The target was a bacterial HipA N-terminal subdomain 1 domain-containing protein.

Target sequence: MRIGNKLEVIYKGNIKAGELWVDDDGYHFEYDDAFIEDVTTRPISVNMSKTQKSYHSKELFHYFKSILSEGENREQICKALSIDPSDDWSLLALTCQYDTIGAITVKNIEHGTV

Starting antibody Fv, with VH and VL each numbered sequentially: VH: EVQLLESGGGLVRPGGSLRLSCAASEFTFVLYAMVWVRQAPGKGLEWVSAINAYNLKTYYADSVKSRFTISRDNSKNTLYLQMNSLRAEDTAVYYCARQKGLGSSALDLWGRGTLVTVSS VL: QSVLTQPPSVSAAPGQKVAVSCSGSSSNIGDGTVSWYQQLPGTAPKLLIYDNNKRASGIPDRFSGSKSGTSATLGITGLQTGDEADYYCGTWDYDISRQVFGGGTRLTVL

Folding the sequences together gives this model.
């Protein structure tokens, strides 16, 4: 599987919350229109309110950083996946597809990416 | 072939402790969330606890919270359940299970279980 | 009391079909994805259906799943005596942050 520059953010296993992507300008997150209008869904993070549709940051947003492996566990996972332990994006894209216990997961969007 | 094998069950007095182990083989253990499910004799399935693969966050059923501790040792491909302050209602076959992932909470691999009996 | 409700038993003759229902709430079946498990007598459970309607590897297409609102259904056609088992539905409940199961349905093939 090729890691693209865009991830689909999934709420509660099957509801598209939005898209998260990285480019030369940094990290971007955009809520899906249906999700932001649905009063029954909670924001993906207290710091990423649904009153704002689009977010931009030079650093990976705190919520997504907070769900990544750290320390020895991160090293073991990165070794198993053959990725650089400093590569937050690849780690997010590859590991958050396997771990579905929380309300938010990500899916790698491969179509049209290299 | 992919397998999960539980051990550590047995007979214990109320208030006692046991530690269950689940040995995983033939898959990349570190990448999967792992789960304990129990089944009392003649009863249905009861989810007990889970541990996330990469952030190691733990989750517990209310019935076992504060008494049971789930953990994993990825260097040994082993899942653990430390059970303290055991009660008669904890008597069950305890299954180790692998969560499928890829957006699914389904349990796609199960061990054969280990029996825990809590009795005077 | 299980969080998800299933009938305690269903029965049908060999070659016929049955449906096993599973009722929940918005926080579990409504928001989540449903899985189904078969437990043959004296054995561990086995995954049949995940993501509401997808068959696990090696599961024949006479097993099917569906979800509508806060209810899910396991369908079994072409019943065989080897299908006698307990069947459980399961899903993640996002309000209490745990997996929940139905109480199980005993299938008898007459």
């Amino acid at each position: 599987m090729r890691i693209g520059n865009k991830l689909e953010v999934i709420y509660k296993g099957n509801i598209k919350a939005g898209e998260l992507w990285v480019d030369d300008d940094g990290y971007h997150f955009e809520y899906d229109d249906a999700f932001i209008e649905d009063v029954t869904t909670r924001p993906i993070s207290v710091n990423m309110s649904k009153t704002q549709k689009s977010y931009h940051s030079k650093e990976l947003f705190h919520y997504f950083k907070s769900i990544l492996s750290e320390g020895e566990n991160r090293e073991q996972i990165c070794k198993a996946l053959s990725i650089d332990p400093s590569d937050d994006w690849s780690l997010l894209a590859l590991t958050c597809q396997y771990d579905t216990i929380g309300a938010i997961t990500v899916k790698n969007i491969e179509h049209g990416t290299v | 072939e992919v397998q999960l094998l539980e051990s550590g069950g047995g007979l214990v007095r109320p208030g006692g402790s046991l530690r269950l182990s689940c040995a995983a083989s033939e898959f990349t253990f570190v990448l999967y969330a792992m789960v304990w499910v129990r089944q009392a004799p003649g009863k249905g399935l009861e989810w007990v606890s889970a541990i996330n693969a990469y952030n190691l966050k733990t989750y517990y059923a209310d019935s076992v919270k504060s008494r049971f501790t789930i953990s994993r040792d990825n260097s040994k491909n082993t899942l653990y359940l430390q059970m303290n302050s055991l009660r008669a209602e904890d008597t069950a076959v305890y299954y180790c299970a692998r969560q499928k992932g890829l957006g699914s909470s389904a349990l796609d691999l199960w061990g054969r279980g280990t029996l825990v009996t809590v009795s005077s | 009391q299980s969080v998800l409700t299933q009938p305690p038993s269903v029965s049908a003759a060999p070659g016929q079909k049955v449906a096993v229902s599973c009722s929940g709430s918005s926080s579990n079946i409504g928001d989540g994805t449903v899985s189904w498990y078969q437990q043959l007598p004296g054995t561990a459970p086995k995954l049949l259906i995940y993501d509401n309607n997808k068959r696990a590897s090696g599961i024949p297409d006479r097993f099917s799943g569906s979800k509508s609102g806060t209810s899910a259904t396991l369908g079994i056609t072409g019943l065989q005596t080897g299908d006698e088992a307990d069947y459980y539905c399961g899903t993640w409940d996002y309000d209490i942050s745990r997996q929940v199961f139905g109480g199980g349905t005993r299938l008898t093939v007459l």

All structures and outcomes described here came from computational prediction, and none was confirmed by experiment.

The first mutant, VH L31Y in CDR-H1, ranked worse than the starting design, which remained the parent sequence. An aliphatic side chain had become a larger aromatic one, but neither antibody could be placed reliably on the target, so no contact explained the difference.

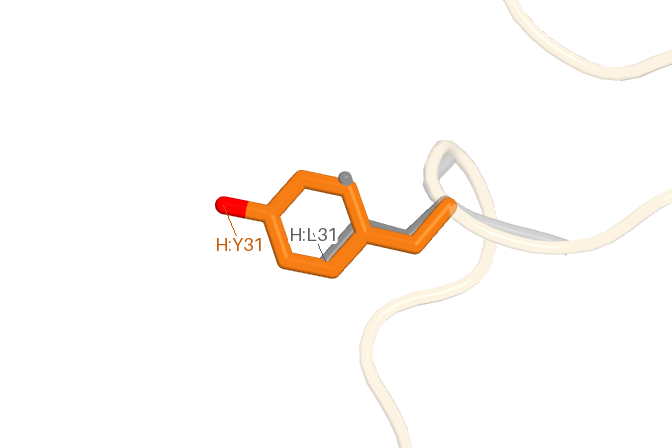
VH L31Y, with the old binder laid onto the new pose, the old side chain gray and the new one orange; target residues, elsewhere blue, are too distant to be drawn. In every panel, a dashed line is a polar contact in that particular model; some don't hold up in repeat predictions, and the text doesn't count them.

VH G101Q in CDR-H3 also gave a poorer predicted binder. Glutamine added a polar side chain at a flexible loop position, but the binding geometry remained too uncertain to interpret.

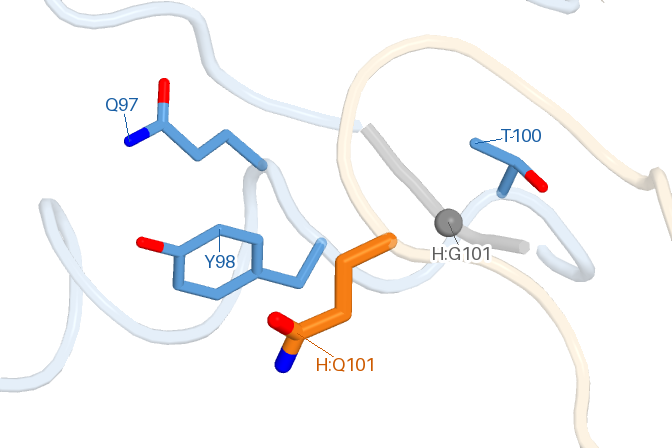
VH G101Q beside target Q97, Y98 and T100.

VL D31W in CDR-L1 left predicted binding essentially unchanged and was not kept. With the antibody still lacking a dependable orientation, this exchange of a carboxylate for an indole said little about the position.

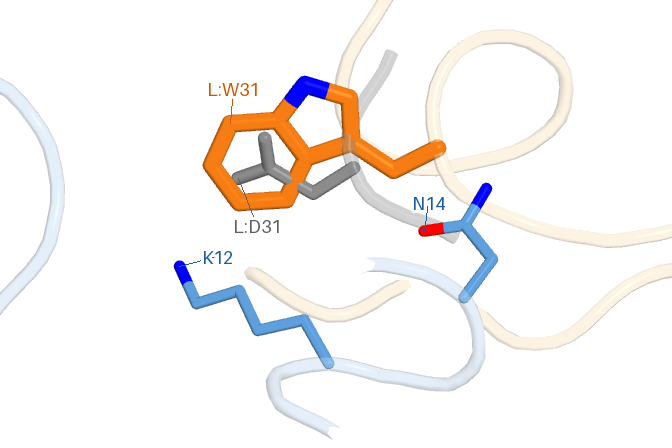
VL D31W with target K12 and N14.

VH Y54M in CDR-H2 was predicted to stabilize the complex greatly, and this mutant became the parent sequence. A defined interface now emerged. The methionine lay against target I77, T95, Y98 and D99, while its backbone hydrogen-bonded to target N73 and D99. A flexible, unbranched hydrophobic side chain probably fitted this patch more easily than the rigid tyrosine ring, letting the loop backbone reach its polar partners.

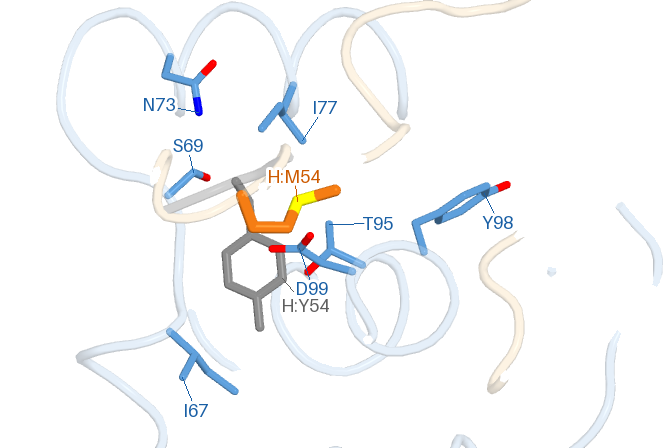
VH Y54M among target residues including N73, I77, T95, Y98 and D99.

The next mutant paired VH Q99L with VH L102H in CDR-H3. Predicted binding was stronger, and both were carried forward. Leucine at VH 99 gave up glutamine's hydrogen bond to target T100 but stayed against target I101, a natural partner for a nonpolar side chain. Histidine at VH 102 preserved the packing and the main-chain hydrogen bond with target Q97, and also reached target Y98. Either substitution, or both, could have supplied the gain.

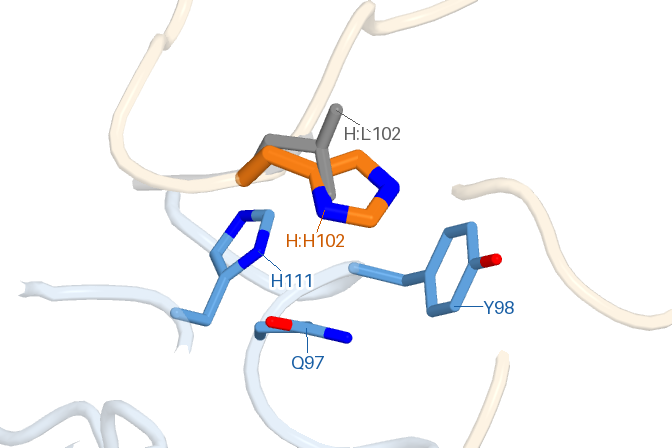
VH L102H with target Q97, Y98 and H111.

VH Y32R in CDR-H1 ranked about level with the parent sequence, so tyrosine stayed. Arginine leaned on target Y98 as tyrosine had, and VL Y94 picked up a hydrogen bond to the backbone of target K12. The flat guanidinium and its aliphatic stem may have offered a surface comparable to the ring.

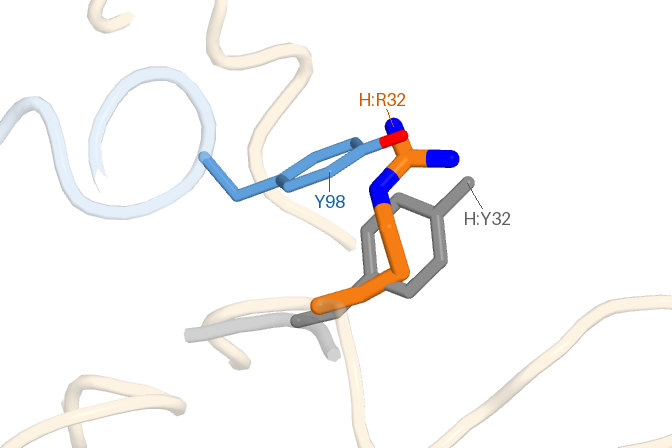
VH Y32R next to target Y98.

Combining VH A53H in CDR-H2 with VL W92Y in CDR-L3 was predicted to destabilize the complex. Histidine reached target Y98, but its backbone kept only the hydrogen bond to target N73, losing the one to D99. VH N52 came away from target D99, and VH L31 and M54 from target Y98, although the methionine gained target L68. The smaller ring at VL 92 still met target I101. Crowding around VH 53 seemed a plausible cause, though the two substitutions were not separated.

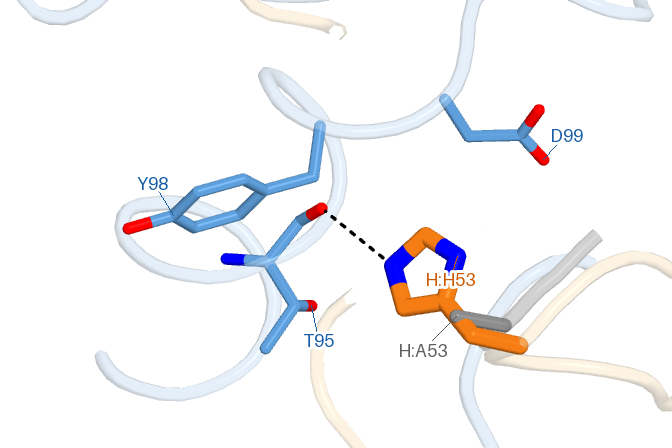
VH A53H with target T95, Y98 and D99.

With VH G101R, predicted binding was much weaker. Glycine had only grazed target Q97, Y98 and T100, whereas arginine both hydrogen-bonded to Y98 and packed against it. In exchange, VH L31 and Y32 lost their hold on that tyrosine, and the VH A53 backbone lost its bond to target D99. The new interaction apparently came at the expense of a better arrangement in the neighbouring loops.

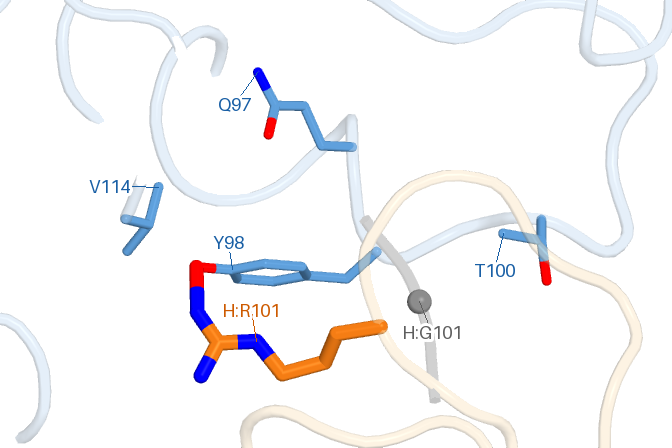
VH G101R with target Q97, Y98, T100 and V114.

VH V30L in CDR-H1 made a better predicted binder and entered the parent sequence. Valine had touched target I77, and the longer leucine spanned both I77 and A80, about a turn apart on the same helix. Covering more of this nonpolar face presumably outweighed the loss of packing between VH M54 and target Y98.

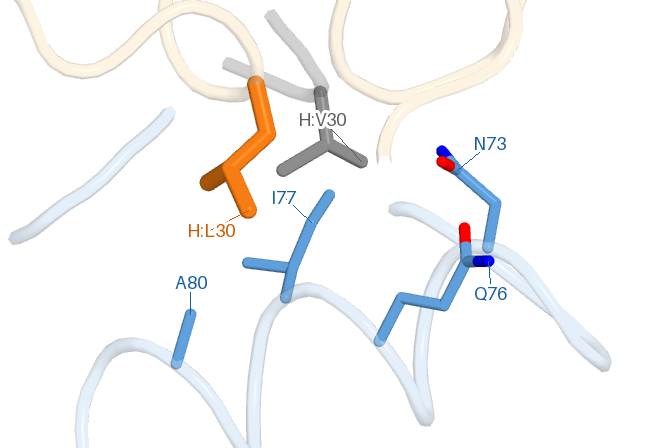
VH V30L alongside target N73, Q76, I77 and A80.

VH Y59G in CDR-H2 ranked worse. The tyrosine had rested on target I101, which glycine scarcely reached. VH N52 gained packing on that isoleucine and hydrogen bonds to the backbone of target T100 and I101, but CDR-H3 loosened: VH L99 left target I101, VH H102 left target Y98, and VH S104 lost its backbone bond to target T100. The added polar contacts seemed a poor substitute for aromatic cover over the isoleucine.

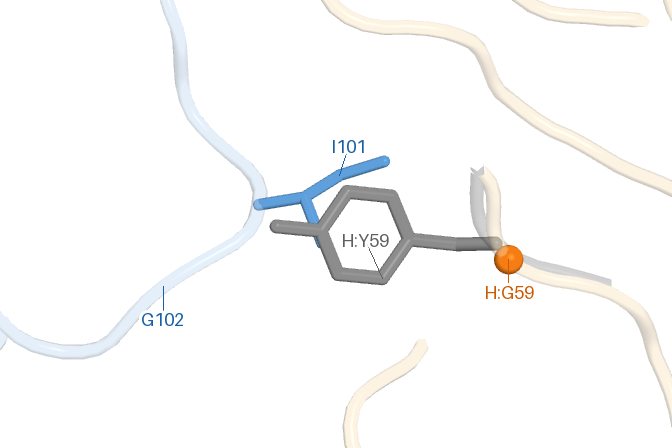
VH Y59G with target I101 and G102.

VH G101Y and VH S105T, introduced together in CDR-H3, were predicted to stabilize the complex, and both were retained. Where glycine had offered almost no surface, tyrosine packed against target Q97, Y98 and V114. Threonine, like serine before it, made only glancing contact. VH M54 regained target Y98 and the VL G32 backbone bonded to target N14, while packing was lost between VH L99 and target T100 and between VH H102 and target Y98. Given the earlier glutamine and arginine results, VH 101 may have preferred a ring to a long, flexible polar chain, but the tyrosine's contribution was not isolated.

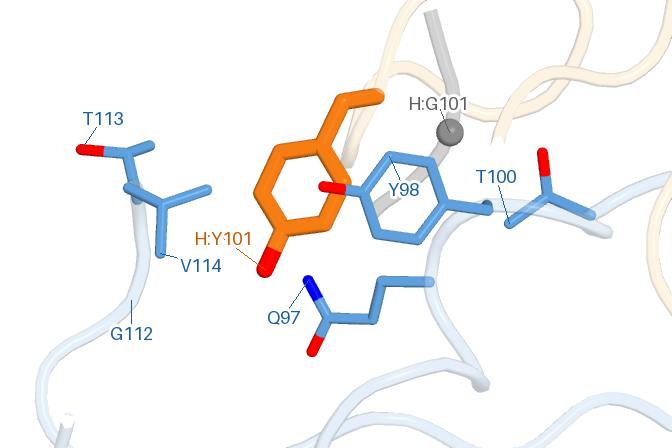
VH G101Y among target residues including Q97, Y98, T100 and V114.

The mutant carrying VH L99F in CDR-H3 and VL G32T in CDR-L1 was a poorer predicted binder. Phenylalanine contacted target I101 as leucine had, but threonine lacked glycine's backbone bond to target N14, and VH M54 slipped off target Y98. CDR-L3 gained contacts without making up the difference: VL Y94 engaged target I101 and the T100 backbone, and VL D95 formed a salt bridge with target K12. Extra bulk at either substituted position could have shifted the loops.

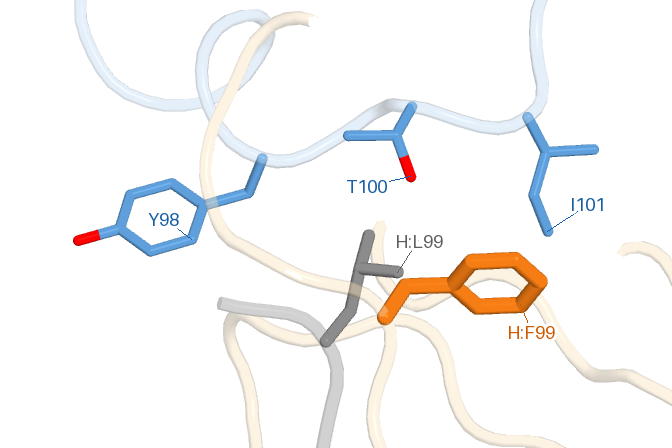
VH L99F with target Y98, T100 and I101.

VL W92Q weakened predicted binding. Glutamine still touched target I101, and the VH N55 backbone gained a bond to target D99, but hydrogen bonds from VH H102 to target Q97 and from VL G32 to target N14 disappeared. The broad indole probably covered the isoleucine and supported the adjacent loops better than a smaller side chain could, a reading also consistent with the double mutant containing VL W92Y.

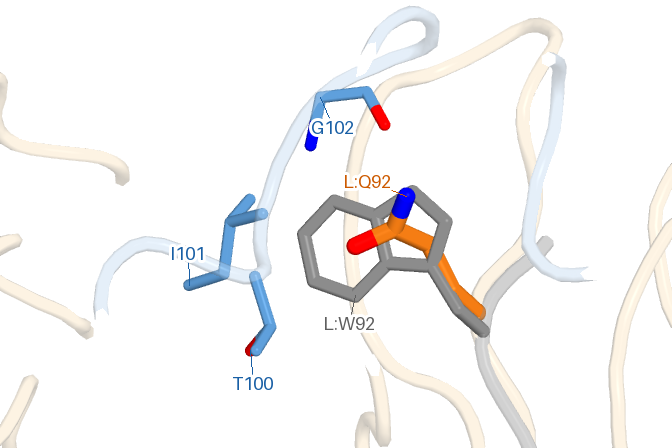
VL W92Q beside target T100, I101 and G102.

VL D31N ranked worse than the parent sequence. Aspartate had packed against target K12 and bonded through its backbone to target N14, whereas asparagine merely brushed that stretch. VL G32 also lost its bond to target N14, VL Y94 traded packing on target A103 for G13, and VL D95 paired with target K12. Since the two side chains are nearly the same size, the negative charge may have helped position CDR-L1 near the lysine. The earlier tolerance of tryptophan here had come before there was a defined interface to disturb.

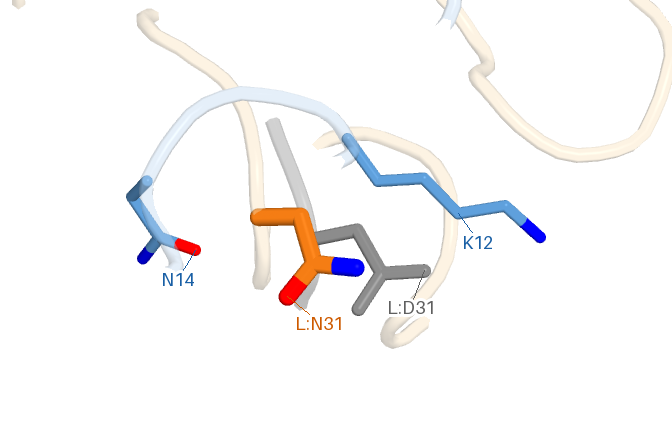
VL D31N with target K12 and N14.

The best design overall carried VH V30L, Y54M, Q99L, G101Y, L102H and S105T, with VL unchanged. It ranked far better than the start, and its interface was predicted with confidence.

Final sequence: VH: EVQLLESGGGLVRPGGSLRLSCAASEFTFLLYAMVWVRQAPGKGLEWVSAINAMNLKTYYADSVKSRFTISRDNSKNTLYLQMNSLRAEDTAVYYCARLKYHGSTALDLWGRGTLVTVSS VL: QSVLTQPPSVSAAPGQKVAVSCSGSSSNIGDGTVSWYQQLPGTAPKLLIYDNNKRASGIPDRFSGSKSGTSATLGITGLQTGDEADYYCGTWDYDISRQVFGGGTRLTVL

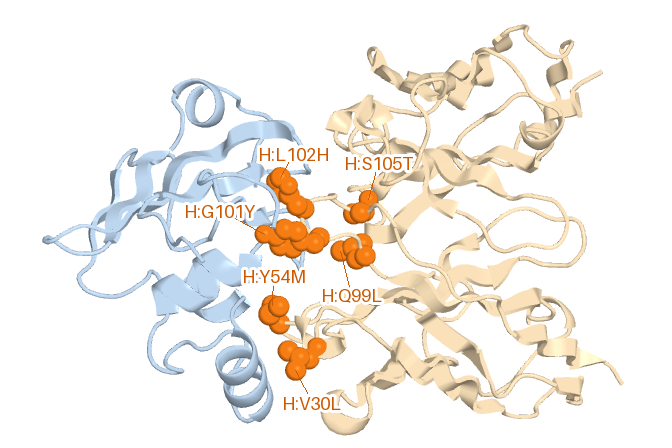
The whole final complex, with the target pale blue, the binder pale orange and the side chains that differ from the start as orange spheres.

Taken together, the predictions favored hydrophobic cover over three parts of the target, framed by backbone hydrogen bonds. Around target I77, A80 and T95, they favored flexible methionine at VH 54 and leucine at VH 30, the two gains traceable to single substitutions. Around target Q97 and Y98, they favored a surface built from VH L31, Y32, Y101 and H102, although arginine was tolerated at VH 32 and the last two residues each arrived with another substitution. Target I101 was best enclosed by aromatic VH Y59 and VL W92, together with aliphatic VH L99.

For the polar contacts, the predictions favored a small residue at VH 53, where the backbone bonded to target N73 and D99, and aspartate followed by glycine at VL 31 and 32, facing target K12 and N14. They argued against shrinking the aromatics around target I101, neutralizing VL D31 or placing long polar chains at VH 101, and more tentatively against added bulk at VH 53, VH 99 or VL 32.